Reading a nanobody interface on a RelE/ParE family toxin

A lone tryptophan near the start of the target chain gives this site its character: a broad aromatic surface with acidic side chains close by. The target is a type II toxin-antitoxin system RelE/ParE family toxin from Flavobacterium, and the binder is a nanobody, a single antibody domain. Nothing here was tested at the bench: the structures and the effects of every substitution are computed by a prediction model, not measured.

Target sequence: MEVIWTEKAEKTYSKNYEYLVENWSLTIAEKFDEEVLKTIDIISKNPHLGLYNRDFDFSSILVVKQITLFYTVVGGKILLLLFHDNRQKEVKDLF

Starting nanobody sequence: QVQLQESGGGLVQPGGSLRLSCAASGTDVSSFKMGWYRQAPGKERELVASIFRDGKTVYAESVEGRFTISRDNVKNTLYLQMNSLKPEDTAMYYCRDFRSRSWGQGTQVTVSS

Co-folded model of the target and the binder:
Amino acid sequence: MEVIWTEKAEKTYSKNYEYLVENWSLTIAEKFDEEVLKTIDIISKNPHLGLYNRDFDFSSILVVKQITLFYTVVGGKILLLLFHDNRQKEVKDLF
Amino acid sequence: QVQLQESGGGLVQPGGSLRLSCAASGTDVSSFKMGWYRQAPGKERELVASIFRDGKTVYAESVEGRFTISRDNVKNTLYLQMNSLKPEDTAMYYCRDFRSRSWGQGTQVTVSS
């Protein structure tokens, strides 16, 4: 299934990666990258594996302990919505 | 369909320089993160350098100050300028487009006396 990056998904991914480089290490940031790519590959093959939220009509999947990927399926494609830092406010506050 | 074609590798003496190119099609080299990775025989593939949409760059510690990542939006090409090359820089070098998860086929760099 084709995967589409929204602007918000790109910005939130970059923010999380940069945070890891600046506050931890390049090695940790690269491990995060590998988990991102692995997660996208998984959902591209099985888009229904994420936890579906019926209130907002999207799915979520854990990338690493601290970061959740939110996505939806539209027109036979996967739309990446955002990479959320789990220590931040609830998803409902982002919409 | 995204395609990435690396070129510019070769045999060079220690202290020499090479410039790698990655010609892209099906994607815009400036639209998202792109990077150069390398893999030496018997080792895992490792990051060499990345460049983000806003132009920020990240380098592996082993190459910082010697290598420079850049891109040319007109030619839709990613570059890696490699200066002060050392034998430990010997590897197959790969271009990566992070958005599409695409890799090029690689170009060999060999640094030997």
């Amino acid at each position: 299934m084709e995967v589409i990056w929204t602007e918000k998904a790109e910005k939130t991914y970059s923010k999380n990666y940069e945070y890891l480089v600046e506050n931890w290490s390049l090695t940790i940031a690269e491990k995060f990258d590998e988990e991102v790519l692995k997660t996208i590959d998984i959902i591209s093959k099985n888009p229904h594996l994420g936890l579906y939220n019926r209130d907002f009509d999207f799915s979520s999947i854990l990338v690493v302990k601290q970061i959740t990927l939110f996505y939806t399926v539209v027109g036979g494609k996967i739309l990446l919505l955002l990479f959320h830092d789990n220590r931040q406010k609830e998803v409902k506050d982002l919409f | 369909q995204v395609q990435l074609q690396e070129s510019g590798g070769g045999l060079v003496q220690p202290g020499g320089s090479l410039r790698l190119s990655c010609a892209a099609s099906g994607t815009d080299v400036s639209s998202f993160k792109m990077g150069w990775y390398r893999q030496a025989p018997g080792k895992e593939r490792e990051l060499v350098a990345s460049i983000f949409r806003d132009g920020k760059t990240v380098y592996a510690e082993s190459v910082e100050g010697r290598f420079t990542i850049s891109r040319d939006n007109v030619k839709n090409t990613l570059y890696l300028q490699m200066n002060s090359l050392k034998p430990e820089d010997t590897a197959m070098y790969y271009c990566r487009d992070f958005r599409s998860r695409s890799w090029g086929q690689g170009t060999q760099v060999t640094v030997s006396s």

Residues are numbered sequentially along each chain. The tryptophan is target Trp5, on a strand. Helices supply the rest of the main surface: Glu10, Tyr13, Ser14, Tyr17, Glu18, Leu26, Glu30, Asp33, Leu37, Ile40 and Asp41. In the starting model, the binder's Phe98 in CDR3 packs against Trp5, Tyr13, Asp33, Val36 and Leu37, while Phe32 in CDR1 covers Trp5, Glu10 and Tyr13. Binder Lys33 pairs with target Asp33, Arg53 and Arg99 with Glu10, and Lys56 with Glu18. Each mutant below is compared with the best design so far, which at first is this starting nanobody.

The first mutant carries Ser31Gly in CDR1 and Phe98Asp in CDR3. Together they are predicted to impair binding severely, so the starting design stands. Ser31 only grazes target Glu10, whereas Phe98 fills the greasy patch around Trp5 and Leu37. The model gives no reliable placement for the mutant, so its new contacts cannot be read. A likely reason is that aspartate brings negative charge to a nonpolar patch bordered by target Asp33.

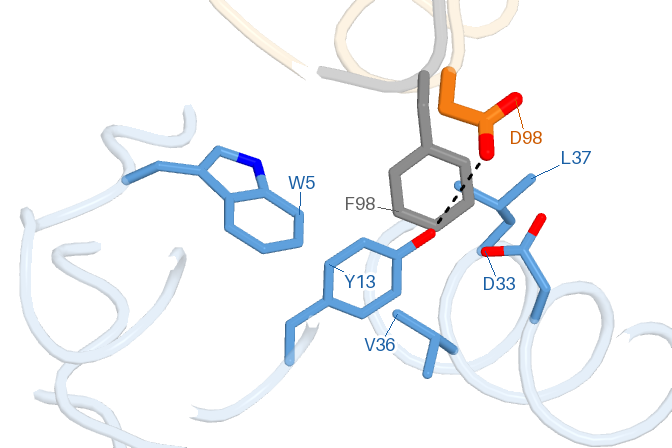
Close-up of Phe98Asp, with the old side chain in gray, the new one in orange and target Trp5, Tyr13, Asp33, Val36 and Leu37 in blue. The close-ups each come from a single predicted structure, whose polar contacts are dashed; the text goes by what most predictions agree on, which may be fewer bonds.

The next mutant combines Phe52Tyr in CDR2 with Arg101Lys in CDR3. It underperforms by a wide margin in silico, and the best design so far is unchanged. Phe52 rests on target Tyr17, and Arg101 lies along Leu37 and Ile40. Again the mutant complex is not placed with confidence. Both substitutions preserve much of the original chemistry, so the contacts offer no clear explanation, and the two effects cannot be separated.

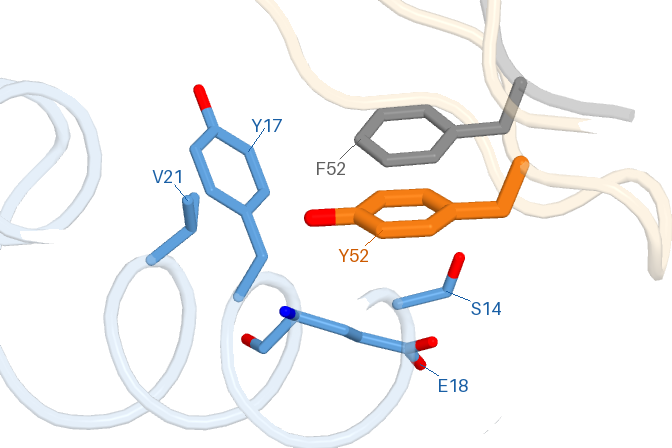
Close-up of Phe52Tyr beside target Ser14, Tyr17, Glu18 and Val21.

Tyr59Phe in CDR2 and Arg99Lys in CDR3 make up the third mutant. The pair is predicted to improve binding, and both substitutions are carried forward. Residue 59 makes only slight contact with target Leu26 before and after. Lys99 keeps the packing on Trp5 and the salt bridge to Glu10, but loses the hydrogen bond that the binder's backbone made to Trp5. Elsewhere, Arg101 gains contact with target Asp41. Retaining the positive charge near Glu10 probably helps make the exchange tolerable, though the source of the gain is not isolated.

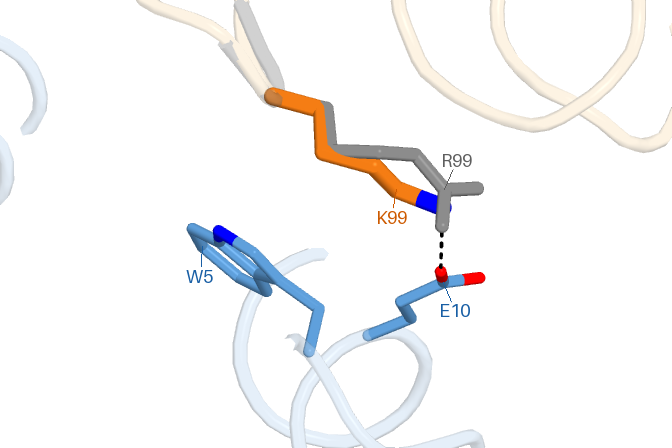
Close-up of Arg99Lys beside target Trp5 and Glu10.

Phe52Val and Phe59Leu, both in CDR2, are tried together on this updated design. A large loss of affinity is expected, and neither is kept. Phe52 now packs on target Ser14 and Tyr17, while Phe59 still only brushes Leu26. No dependable pose emerges for the mutant. Valine is smaller than phenylalanine and not aromatic, so it may cover Tyr17 less well, but the Phe59Leu substitution could also contribute.

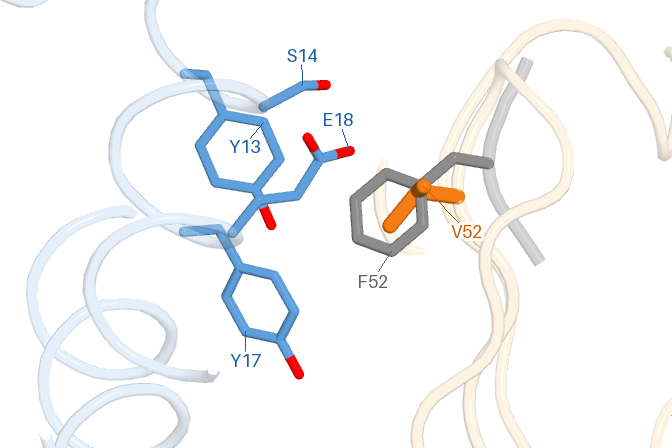
Close-up of Phe52Val beside target Tyr13, Ser14, Tyr17 and Glu18.

Another mutant pairs Phe32Tyr in CDR1 with Phe98Ser in CDR3. It is predicted to bind far worse, leaving the best design so far in place. Tyr32 packs on target Trp5 and Leu37 and hydrogen-bonds to Tyr13 and Asp33, but Ser98 retains only a hydrogen bond to Asp33 in place of broad packing. The binder also shifts on the target, and Lys33 loses its hydrogen bond to Tyr13. Small, polar serine probably cannot replace the nonpolar surface of Phe98.

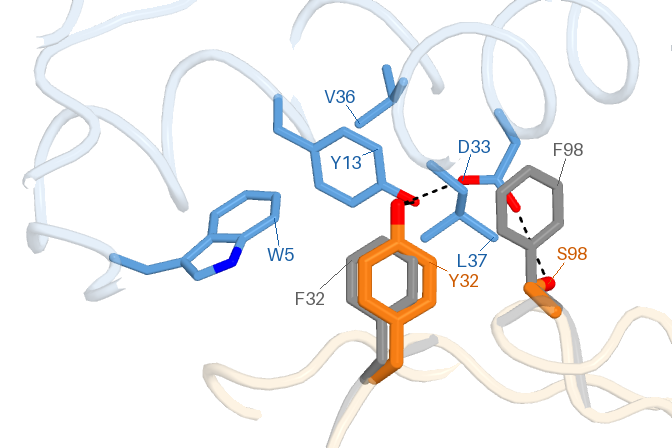
Close-up of Phe32Tyr and Phe98Ser, with the old binder laid onto the new pose, beside target Trp5, Tyr13, Asp33, Val36 and Leu37.

Phe98Gln and Lys99Trp place two substitutions side by side in CDR3. Binding is predicted to suffer greatly, and neither substitution is adopted. Gln98 swaps the packing of Phe98 for a hydrogen bond to target Asp33. Trp99 still packs on Trp5 but gives up the salt bridge that Lys99 made to Glu10. The exposed nonpolar patch plausibly costs more than the new hydrogen bond returns, although Lys99Trp may share the blame.

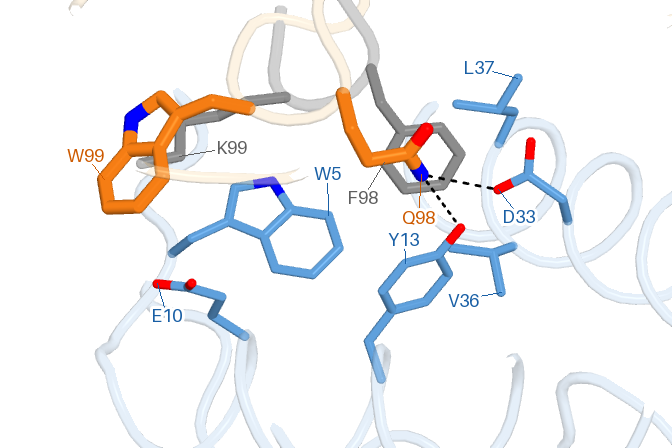
Close-up of Phe98Gln and Lys99Trp beside target Trp5, Glu10, Tyr13, Asp33, Val36 and Leu37.

Now Phe98Tyr is combined with Arg101Leu, again in CDR3. This mutant underperforms in silico, by less than the severe failures above, and is set aside. Tyr98 makes only marginal contact with target Trp5, Tyr13 and Asp33. Leu101 still packs on Leu37 but loses the salt bridge that Arg101 made to Asp41. Tyrosine's added polar group may suit this nonpolar pocket poorly, and leucine cannot replace arginine's charge.

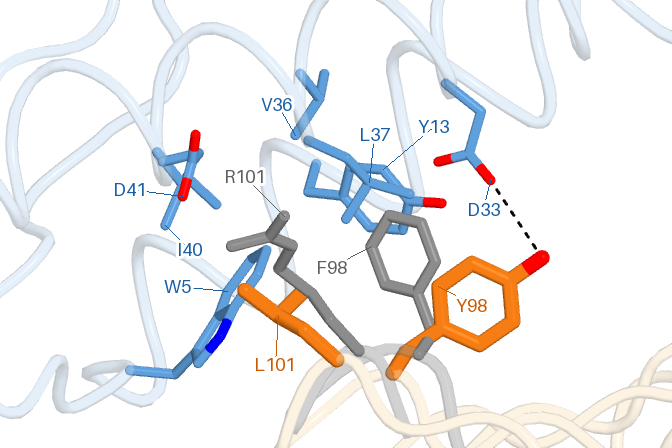
Close-up of Phe98Tyr and Arg101Leu beside target Trp5, Tyr13, Asp33, Val36, Leu37, Ile40 and Asp41.

Phe52Ile in CDR2 joins Phe98Gln in CDR3 in the following mutant. The predicted loss is large, and the best design so far remains. Ile52 moves from target Ser14 and Tyr17 to Glu18, while Gln98 once more offers a hydrogen bond to Asp33 instead of packing. Lys56 gains a salt bridge to Glu22, but Arg101 loses its bridge to Asp41. The loss of aromatic and nonpolar cover is a reasonable explanation, with two phenylalanines gone at once.

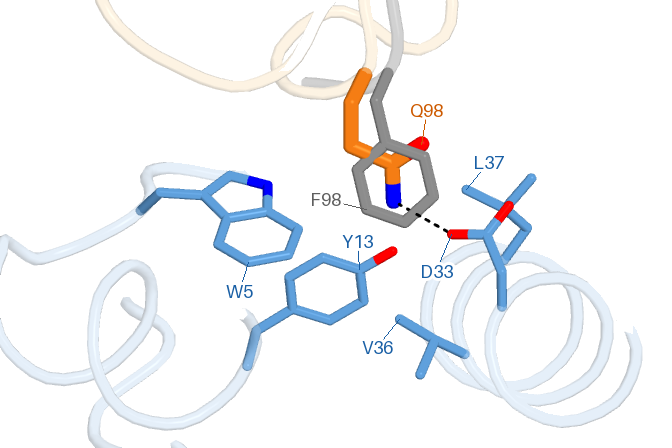
Close-up of Phe98Gln beside target Trp5, Tyr13, Asp33, Val36 and Leu37.

Phe98Tyr returns, this time with Arg101Lys. The combination is expected to reduce affinity sharply, so neither substitution is retained. Before the change, Phe98 fills the patch around Trp5 and Leu37, and Arg101 packs on Leu37 and bridges to Asp41. Afterwards the model cannot settle on a trustworthy pose. Lysine keeps the positive charge, yet with Tyr98 it fares worse than leucine did, so charge alone does not account for position 101.

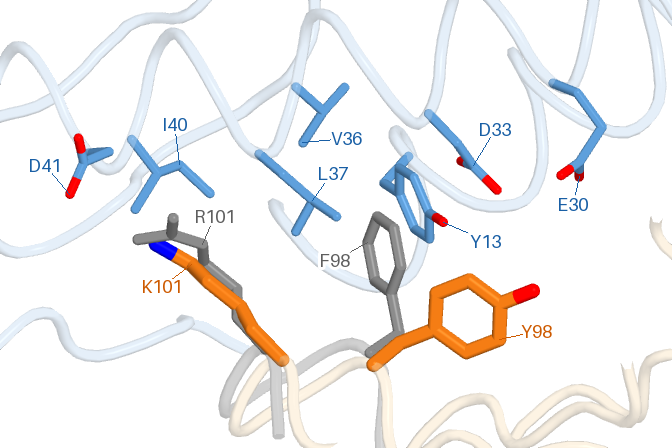
Close-up of Phe98Tyr and Arg101Lys beside target Tyr13, Glu30, Asp33, Val36, Leu37, Ile40 and Asp41.

Phe32Gly in CDR1 and Arg101Tyr in CDR3 come next. The mutant is predicted to bind worse, and the best design so far is kept. Gly32 has no lasting contact with the target, whereas Phe32 covered Trp5, Glu10 and Tyr13. Tyr101 holds on to Leu37 but not to Asp41. Glycine has no side chain to pack and tyrosine has no positive charge for Asp41, so both changes could weaken the interface.

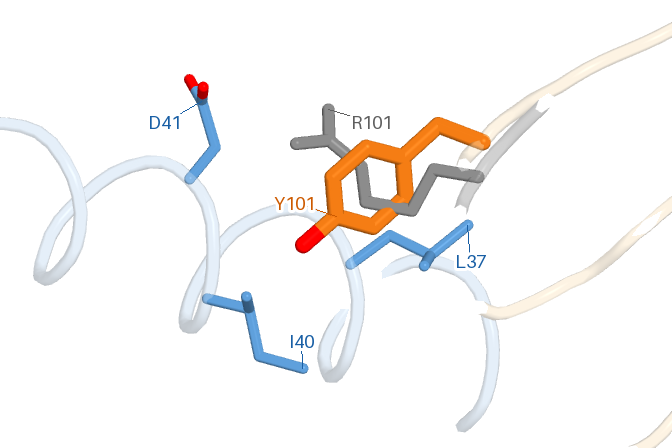
Close-up of Arg101Tyr beside target Leu37, Ile40 and Asp41.

A CDR1 mutant carries Ser31Tyr and Lys33Arg. It falls far behind in silico and is not carried forward. Tyr31 still only skims target Glu10. Arg33 looks well connected, with hydrogen bonds to Tyr13 and Tyr17 and salt bridges to Glu30 and Asp33. Meanwhile, Phe98 loses its packing on Trp5, Tyr13 and Leu37. The larger arginine may disturb that neighboring packing, and added polar contacts evidently do not make up for it in the prediction.

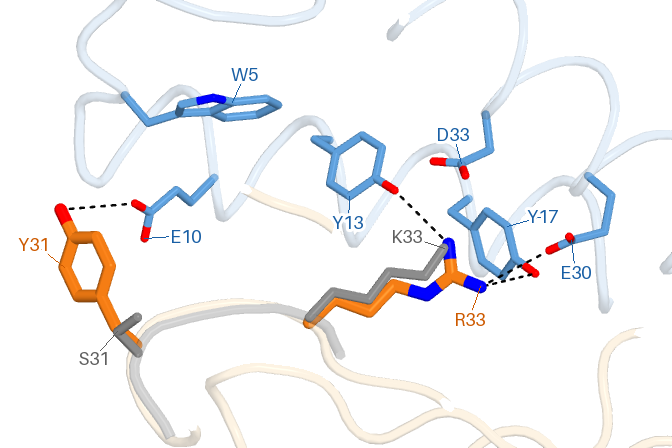
Close-up of Lys33Arg and Ser31Tyr beside target Trp5, Glu10, Tyr13, Tyr17, Glu30 and Asp33.

Phe52Val is tried again, now with Arg101Asn. Predicted binding is worse, though not drastically, and the best design so far does not change. Val52 leaves target Ser14 and Tyr17 and makes only faint contact with Glu18. Asn101 packs on Leu37 but loses the salt bridge to Asp41. Less aromatic cover and a lost positive charge both fit the result, and neither can be singled out.

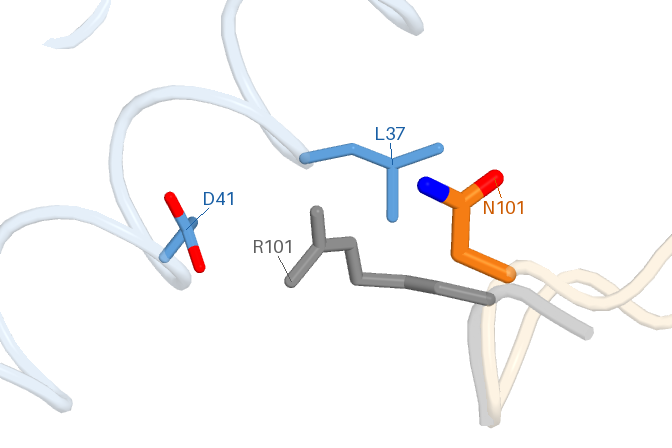
Close-up of Arg101Asn beside target Leu37 and Asp41.

Arg53Ser in CDR2 and Phe98Leu in CDR3 are introduced together. This mutant outperforms the best design so far in silico, and both substitutions are kept. Ser53 has no steady contact, so the salt bridge from Arg53 to target Glu10 disappears. Leu98 still packs on Trp5, Tyr13 and Leu37. Arg96 gains a salt bridge to Asp33, and the backbone of Lys99 gains a hydrogen bond to Trp5, while Arg101 loses contact with Asp41. Leucine preserves the nonpolar character that this patch seems to need, but the gain belongs to the pair.

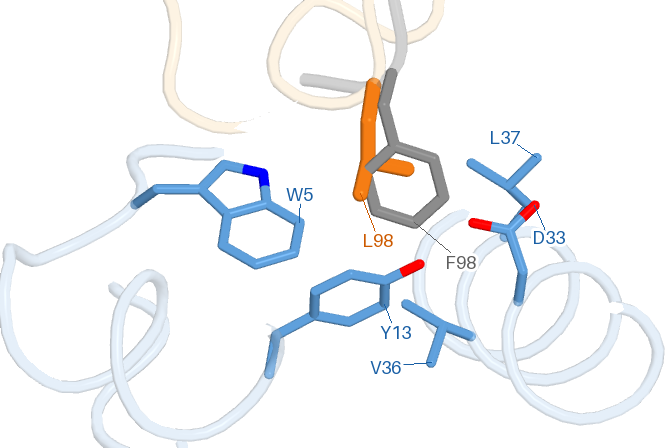
Close-up of Phe98Leu beside target Trp5, Tyr13, Asp33, Val36 and Leu37.

The following mutant has Thr57Ile in CDR2 and Lys99Val in CDR3. Another predicted gain results, and both substitutions enter the best design so far. Residue 57 has no steady target contact before or after. Val99 keeps packing on Trp5 but loses the salt bridge to Glu10 and the backbone hydrogen bond to Trp5. Binder Asp54 also no longer sits near the like-charged Glu18, a plausible benefit, although the contacts do not fully explain the improvement.

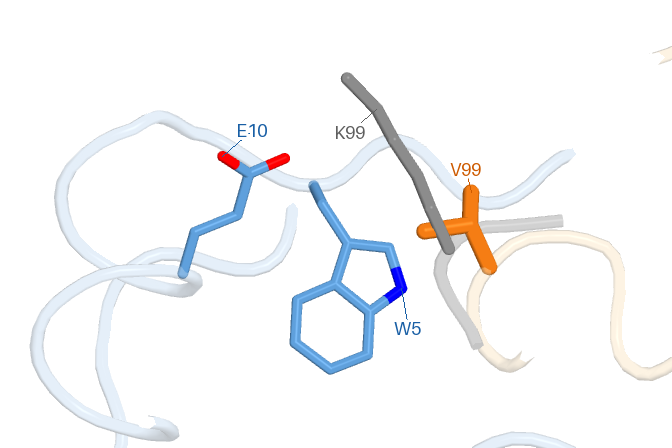
Close-up of Lys99Val beside target Trp5 and Glu10.

Phe52Met in CDR2 is then paired with Val99Leu in CDR3. The mutant is predicted to be far worse, and neither substitution stays. Met52 keeps target Tyr17 but exchanges Tyr13 for Ser14. Leu99 still packs on Trp5, yet Leu98 loses its own contact there, Lys33 loses packing on Tyr17, and Asp54 again sits near Glu18. The loss of an aromatic ring at position 52 may matter, but the size of the drop is not clearly explained.

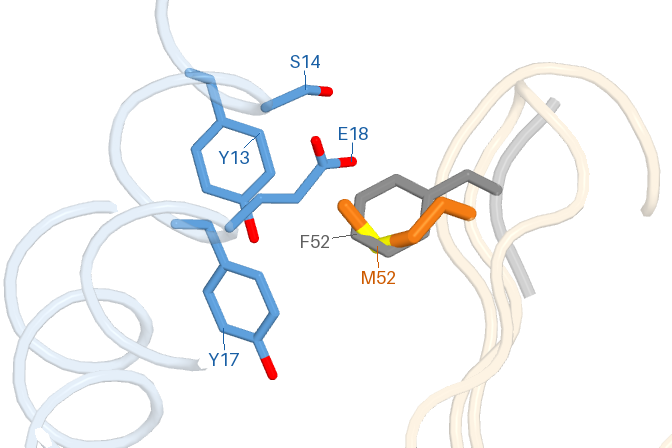
Close-up of Phe52Met beside target Tyr13, Ser14, Tyr17 and Glu18.

Lys33Phe in CDR1 accompanies Val58Asp in CDR2. Expected affinity drops heavily, and the best design so far holds. Lys33 had hydrogen-bonded to target Tyr13 and bridged to Glu30 and Asp33. Phe33 packs on Tyr17 and Glu18 instead, with a backbone hydrogen bond to Ser14, and Asp58 makes no steady contact. The binder adopts a different pose. Losing a positive charge and adding a negative one is a poor match for an acidic surface.

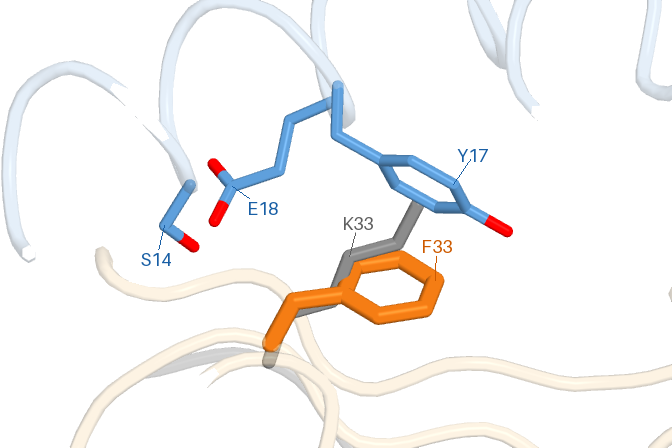
Close-up of Lys33Phe, with the old binder laid onto the new pose, beside target Ser14, Tyr17 and Glu18.

Val58Ile in CDR2 and Leu98Gln in CDR3 form another pair. They are predicted to impair binding severely, and neither is accepted. Ile58 packs more firmly on target Tyr17. Gln98 keeps Trp5 and gains a hydrogen bond to Asp33, but loses Tyr13 and Leu37. Lys33 also loses its salt bridge to Glu30, and Asp54 returns to Glu18's vicinity. Polar glutamine again seems a poor substitute for nonpolar cover.

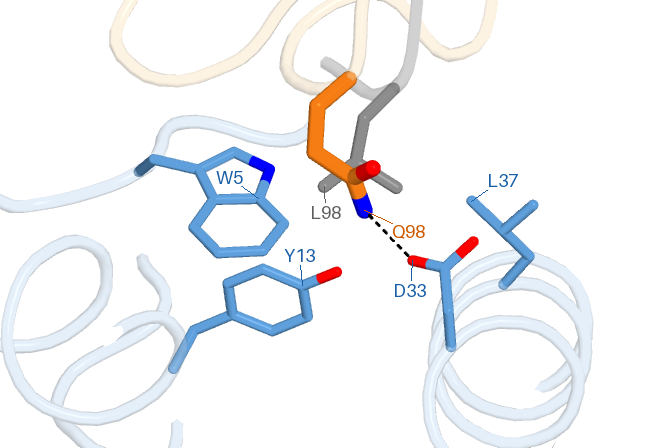
Close-up of Leu98Gln beside target Trp5, Tyr13, Asp33 and Leu37.

The overall best is therefore the mutant that added Thr57Ile and Lys99Val. Relative to the start it carries Arg53Ser, Thr57Ile, Tyr59Phe, Phe98Leu and Arg99Val, and it is predicted to bind far better.

Final nanobody sequence: QVQLQESGGGLVQPGGSLRLSCAASGTDVSSFKMGWYRQAPGKERELVASIFSDGKIVFAESVEGRFTISRDNVKNTLYLQMNSLKPEDTAMYYCRDLVSRSWGQGTQVTVSS

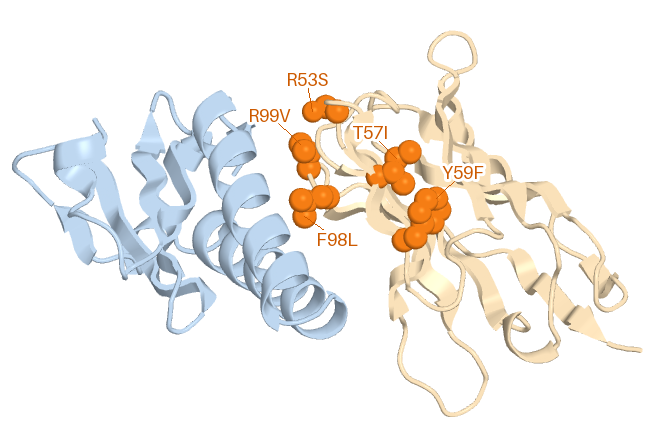
The whole final complex, with the target in pale blue, the binder in pale orange and the side chains that differ from the start as orange spheres.

What the predictions favor is a nonpolar center with positive charge around it. Binder position 98 wants a nonpolar side chain against Trp5, Tyr13 and Leu37: phenylalanine and leucine serve, while every mutant with aspartate, serine, glutamine or tyrosine there loses ground. Position 52 favors phenylalanine near Tyr17, since tyrosine, valine, isoleucine and methionine all appear in weaker mutants. Position 32 likewise favors phenylalanine over Trp5 and Tyr13. These losses all came in pairs, so individual costs remain uncertain.

Lysine at position 33 suits Tyr13, Glu30 and Asp33; neither arginine nor phenylalanine replaced it successfully. Arginine at 101 is also favored, though its salt bridge to Asp41 is absent from the final model, where it packs on Leu37 and Ile40. Arg96 and Lys56 pair with Asp33 and Glu18, but were never varied. Position 99 is more permissive: lysine and valine appear in improved mutants, tryptophan and leucine in poor ones. The salt bridges to Glu10 from positions 53 and 99 seem dispensable in these combinations. The main things to avoid are polar or charged groups at 98, loss of the positive charge at 33, and trading broad nonpolar packing for a single hydrogen bond.